Editing a minibinder against a DUF4440 protein

A phenylalanine at the start of an acidic helix marks this site on a DUF4440 domain-containing protein from Actinomycetes.

Target: MDAATSRHATVRAAEIELLGSDARRDPSRAAELMHPDFLEIGRSGRVRFFDEMVEALAAEDARPTPVTDEWRFRDLAPGIVLVTYRIRRAGRDSRHSSIWDLADGSPRVVFHQGTHLPDGSADQDRPRG

Starting binder: VDLEKLTIPELFAHSREKGRKVEEADERLVAAGGTDPELIREFDRAMAESRAAVRVLWRRLRQ

Folding the sequences together gives this model.
Amino acid sequence: MDAATSRHATVRAAEIELLGSDARRDPSRAAELMHPDFLEIGRSGRVRFFDEMVEALAAEDARPTPVTDEWRFRDLAPGIVLVTYRIRRAGRDSRHSSIWDLADGSPRVVFHQGTHLPDGSADQDRPRG
Amino acid sequence: VDLEKLTIPELFAHSREKGRKVEEADERLVAAGGTDPELIREFDRAMAESRAAVRVLWRRLRQ
């Protein structure tokens, strides 16, 4: 449906903007894209709230926006979108999930978590239990 | 403290201090087994102060 496609495109563009350096070095823009209740679980397991994340992003050196693929979207509720995607880095691929709130018409990320993948991004079946 | 009178750098410093208090309260609560009512109240107070500081900072950054 056109509304859902537009919503998902908006979320994808916002996520990509936060992956790049421009929004990350501008605390005002980061605050526009982030919910005040934002929480991130970093790849090391460390939890960061909005203020610590904005400071960390502002302190990072500029870098190219990473290559991404495998984008998937789920509308969890009106104005609430779960997105998952893969970041491609030679030998250090990762999968990410974010939850975005669009309730007031502007996308604000509420949650983010990334997980490192083994080389080759193999799907690892495990025994049940 | 009147958060509306703080500058942006002061708001960042204030909110980080409140976040450290949340972490400290969480560590005490976990070390005591997670169910001590007084430690739960301390955690809730620290979290409320942290969230309040963050909301002011967030609003100020958007202005």
């Amino acid at each position: 449906m056109d509304a859902a496609t537009s919503r998902h495109a908006t979320v994808r563009a916002a996520e990509i903007e936060l992956l790049g350096s421009d929004a990350r070095r501008d605390p005002s823009r980061a605050a526009e894209l982030m919910h005040p209740d934002f929480l991130e679980i970093g790849r090391s397991g460390r939890v960061r709230f909005f203020d610590e994340m904005v400071e960390a992003l502002a302190a990072e050196d500029a870098r190219p926006t990473p290559v991404t693929d495998e984008w998937r979207f789920r509308d969890l509720a009106p104005g609430i979108v779960l997105v998952t995607y893969r970041i491609r880095r030679a030998g250090r691929d990762s999968r990410h999930s974010s939850i975005w709130d669009l309730a007031d018409g502007s996308p604000r990320v509420v949650f983010h978590q990334g997980t490192h993948l083994p080389d080759g991004s193999a799907d690892q079946d495990r025994p049940r239990g | 403290v009147d958060l509306e009178k703080l500058t942006i750098p002061e708001l960042f410093a204030h909110s980080r201090e409140k976040g450290r208090k949340v972490e400290e309260a969480d560590e005490r609560l976990v070390a005591a087994g997670g169910t001590d009512p007084e430690l739960i109240r301390e955690f809730d107070r620290a979290m409320a102060e942290s969230r309040a500081a963050v909301r002011v900072l967030w609003r100020r950054l958007r202005q």

That phenylalanine, target F50, lies against the binder's second helix, while the first helix faces target D51, E52 and E55. All structures here are modeled, so every binding effect is a prediction rather than a measurement. Each trial edits the baseline, the best design so far.

1. F12K replaces a first-helix ring that rests on target V54 and E55. With F12K applied, binding is presumably much reduced. No reliable complex emerges. Lysine probably cannot supply the broad nonpolar face that covers the target valine, despite the acids nearby.

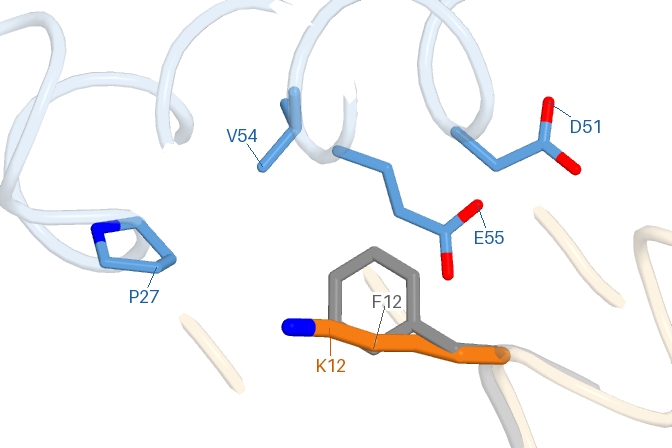
F12K overlaid on the baseline pose near target P27, D51, V54 and E55, with the old side chain gray, the new one orange and target residues blue. Here and below, any dashes link polar atoms that lie close in one sampled model; the text goes by what most predictions agree on, which may be fewer bonds.

2. W58F edits a second-helix tryptophan that hydrogen-bonds to the backbone of target A31 and M34 and contacts target A31, P36, F50 and R108. Our calculations indicate that it strongly disfavors complex formation. The binder's placement becomes uncertain. Phenylalanine is smaller and lacks the indole NH, so both packing and hydrogen bonding likely suffer.

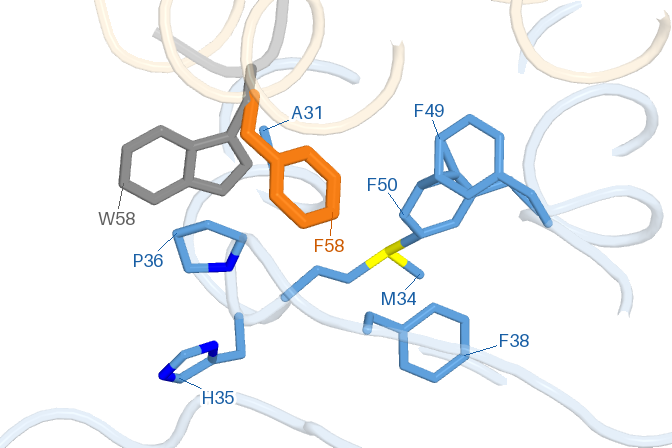
W58F beside target A31, M34, P36 and F50.

3. E23H+L61F changes a glutamate near target E52 and a leucine that touches target A31 and F50, with a backbone hydrogen bond to target S28. Predicted annotation: affinity-reducing. The model settles on no clear pose. A rigid ring may fit the leucine's space poorly, but this trial cannot separate the edits.

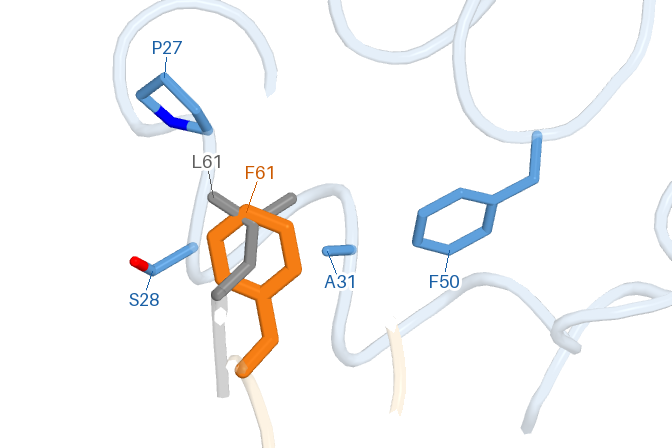
L61F beside target P27, S28, A31 and F50.

4. R16E+R51K replaces arginines that form salt bridges with target E55 and D37, respectively; the second also hydrogen-bonds to the backbone of target P36. The binder bearing both is predicted to stick far worse than the baseline. Its contacts are unresolved. Charge reversal beside an acidic helix plausibly causes repulsion, though the lysine may also contribute.

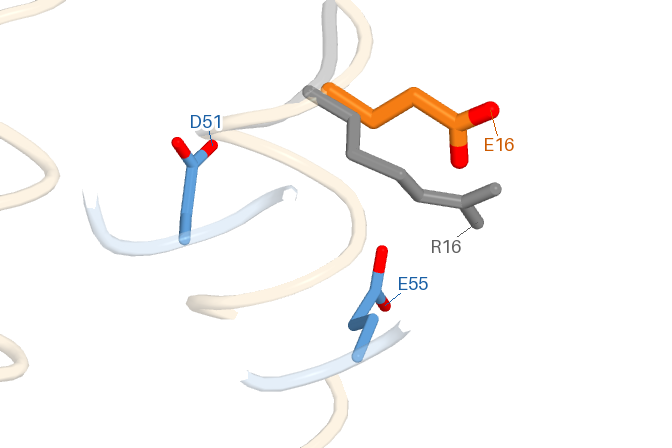
R16E overlaid on the baseline pose near target D51 and E55.

5. R16L alone removes the arginine paired with target E55. With it applied, binding is presumably much reduced. No dependable pose results. Since a neutral replacement also fares badly, the position seems to need arginine's charge or reach.

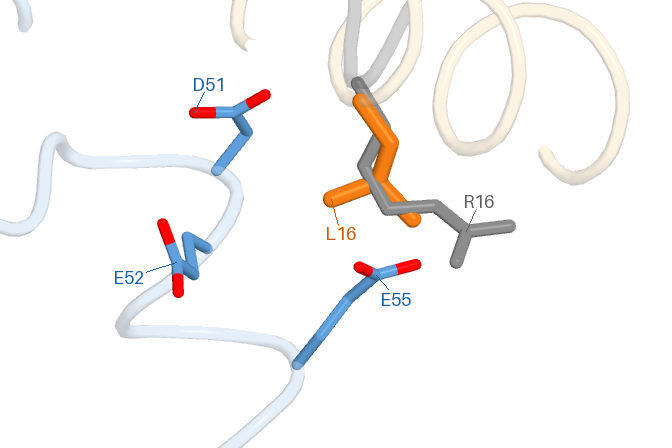
R16L overlaid on the baseline pose near target D51, E52 and E55.

6. R62T shortens a second-helix residue that touches target A31 and sits near the like charge of target R108. Our calculations indicate that it is roughly neutral toward complex formation, and the baseline stays. Threonine contacts target A31 and E32. Any repulsion relieved is probably minor or offset.

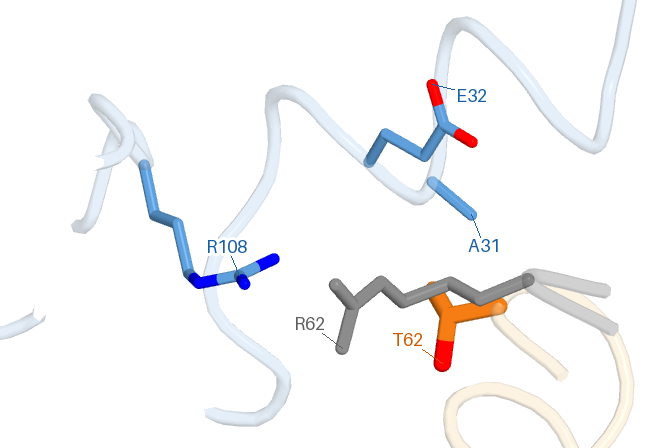
R62T beside target A31, E32 and R108.

7. E23H alone replaces the first-helix acid near target E52. Predicted annotation: affinity-enhancing, making this the baseline. Histidine has no consistent partner, but binder V22 now meets target F49, while binder V54 loses contact with target D51. Relief of charge repulsion is the likely benefit, which points to L61F as the liability in trial 3.

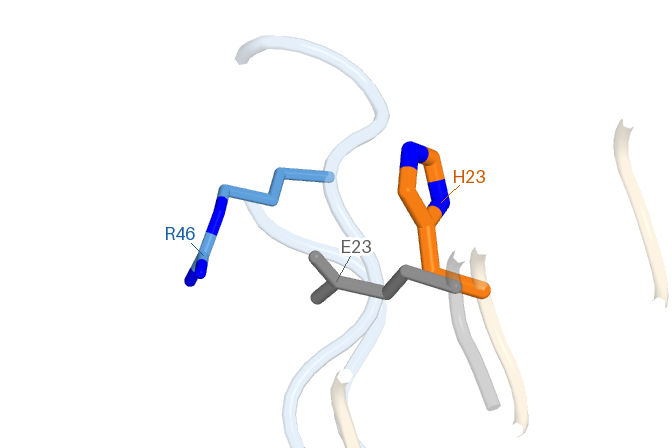
E23H with target R46.

8. W58L+L61R changes two second-helix residues that both lie against target A31 and F50. The binder bearing them is expected to stick far worse than the baseline. It cannot be placed reliably. Losing the indole or putting charge on a nonpolar patch could each explain this.

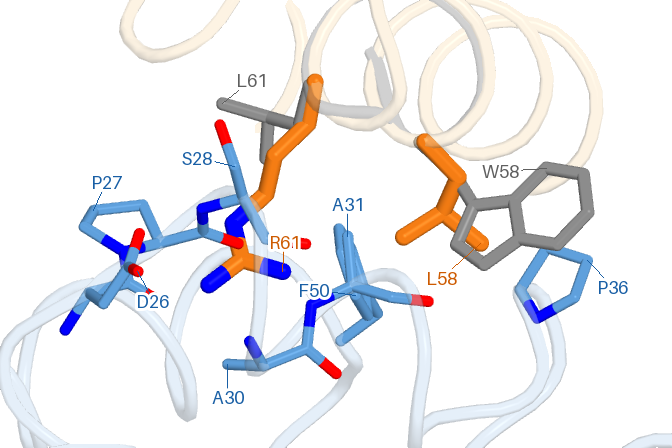
W58L+L61R overlaid on the baseline pose near target S28, A31, P36 and F50.

9. R51N replaces the second-helix arginine that pairs with target D37. With R51N applied, binding presumably falls sharply. The arrangement of the complex is uncertain. Asparagine is short and uncharged, so the lost salt bridge is a likely cause.

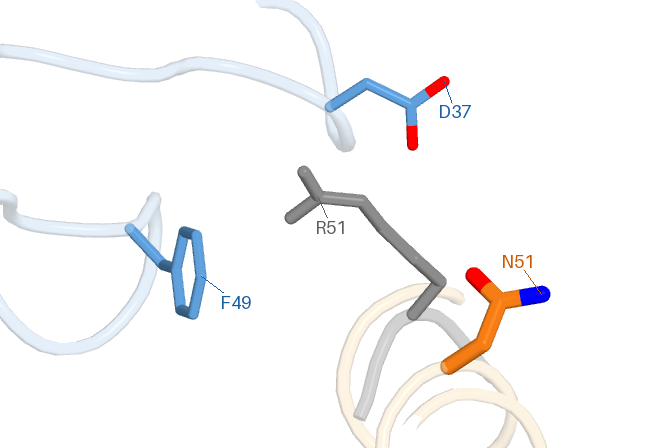
R51N overlaid on the baseline pose near target D37 and F49.

10. M47I+R62W edits a methionine resting on target F49 and an arginine touching target A31 and E32. Our calculations indicate that the pair strongly disfavors complex formation. No convincing pose appears. Beta-branched isoleucine may suit the second helix less well, or tryptophan may crowd a spot that tolerates threonine; neither is isolated.

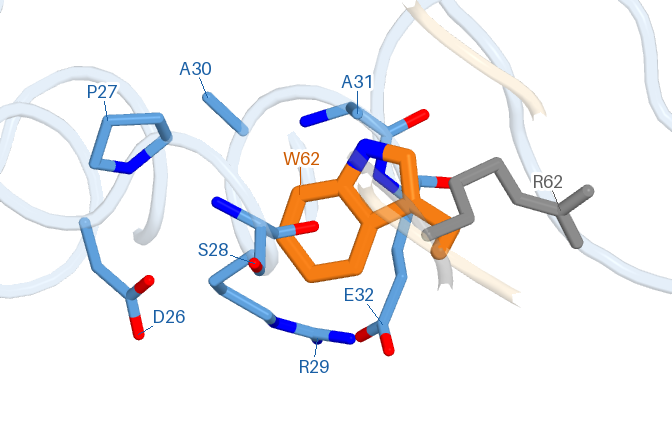
R62W overlaid on the baseline pose near target S28, A31 and E32.

11. R51Y puts an aromatic ring in place of the arginine bridging to target D37. Predicted annotation: strongly affinity-reducing. New contacts cannot be assigned. Bulk appears no better than asparagine as a substitute for the charged group.

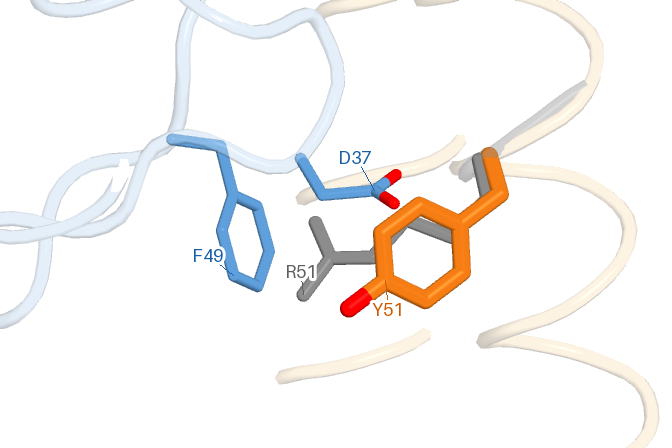
R51Y overlaid on the baseline pose near target D37 and F49.

12. S50Y enlarges a second-helix serine that only grazes target F49. The binder bearing it is predicted to stick better than the baseline and takes its place. Tyrosine lies against target F49 and D51, hydrogen-bonding to D51 and the backbone of target F50. Target D51 also gains a salt bridge with binder R16 and loses its hydrogen bond with binder S15. The ring likely fills unused space while bringing its hydroxyl to polar partners.

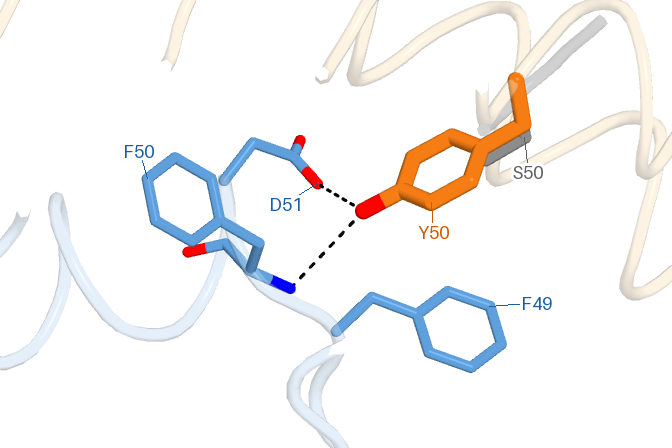
S50Y beside target F49, F50 and D51.

13. S15A+V54A trims a first-helix serine touching target D51 and a second-helix valine touching target P36 and F50. With both applied, binding is presumably enhanced, and both enter the baseline. Binder A15 keeps the serine's contact, A54 only brushes the valine's partners, and binder H23 now reaches target V47. Alanine may stabilize the helices or let them settle closer, but neither edit can be credited alone.

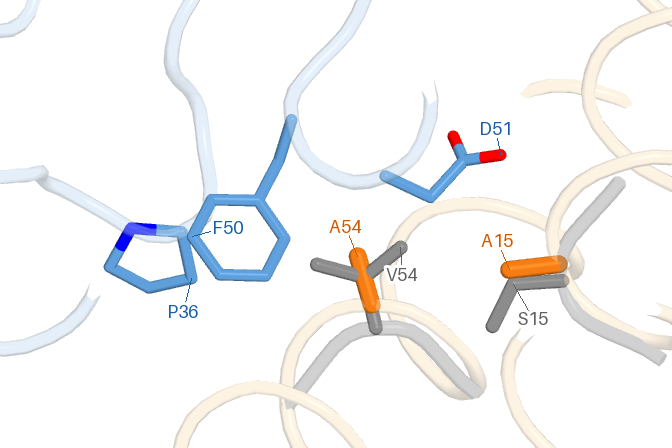
S15A+V54A beside target P36, F50 and D51.

14. R16L+Y50W replaces the arginine now bridging target D51 and E55 and the tyrosine engaging target F49, F50 and D51. Our calculations indicate that this strongly disfavors complex formation. No trustworthy pose remains. Given trial 5, R16L could account for the loss, leaving tryptophan's effect unknown.

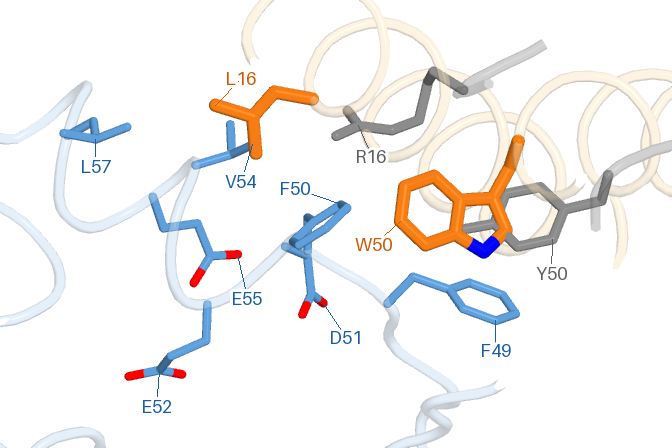
R16L+Y50W beside target F49, F50, D51, E52 and E55.

15. L6M edits a binder loop residue with no persistent target contact. Predicted annotation: about affinity-neutral, so the edit is not kept. Methionine also finds no steady partner, probably because the loop lies outside the interface.

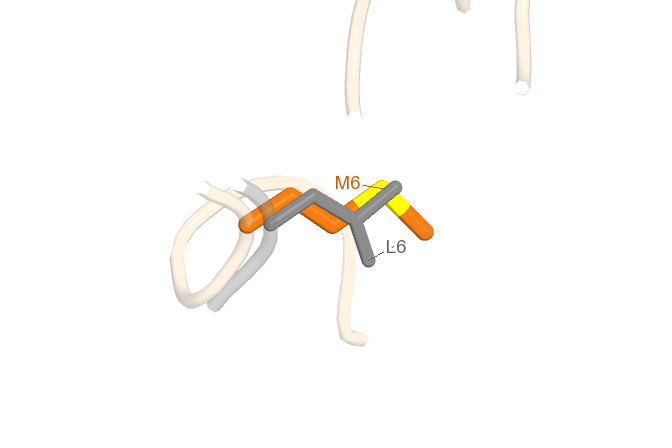
L6M, with no target residue close enough to draw.

16. V22A+D26S changes a first-helix valine touching target F49 and an aspartate with no regular target partner. The binder bearing both is expected to stick about as well as the baseline, which stays. Neither new residue holds a contact, and binder H23 loses touch with target V47 and F49. These contacts may matter little, or removing an acid may offset their loss.

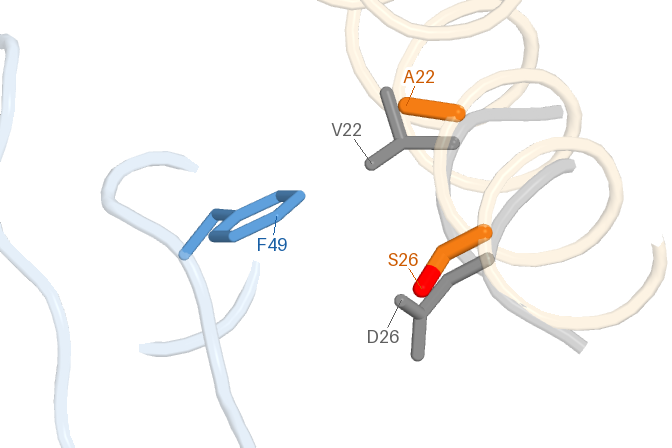
V22A+D26S with target F49.

The best design carries S15A+E23H+S50Y+V54A. Its interface is modeled with confidence, and it is predicted to bind far better than the start.

Final binder: VDLEKLTIPELFAHAREKGRKVHEADERLVAAGGTDPELIREFDRAMAEYRAAARVLWRRLRQ

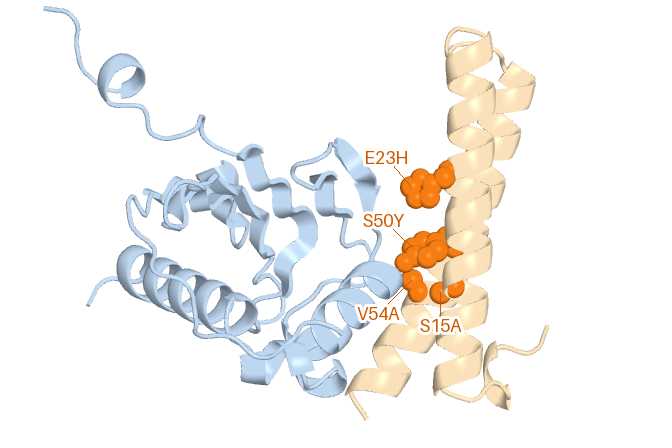
The final complex, with the target pale blue, the binder pale orange and side chains that differ from the start as orange spheres.

The predictions favor a binder with three aromatic anchors: F12 on target V54 and E55, Y50 packing and hydrogen-bonding along target F49 to D51, and W58 against target P36 and F50, with hydrogen bonds to the nearby backbone. Leucine appears to suit binder position 61, although its replacements come only in paired edits.

Around these anchors, the models favor binder R16 facing target D51 and E55, binder R51 facing target D37, and histidine over an acid at binder position 23. Alanines at binder positions 15 and 54 help as a pair. Binder positions 6, 22, 26 and 62 tolerate some change. The predictions argue against shrinking the tryptophan, putting charge on the nonpolar contacts, giving up the salt bridges of R16 or R51, and pointing acids at the target's acidic helix.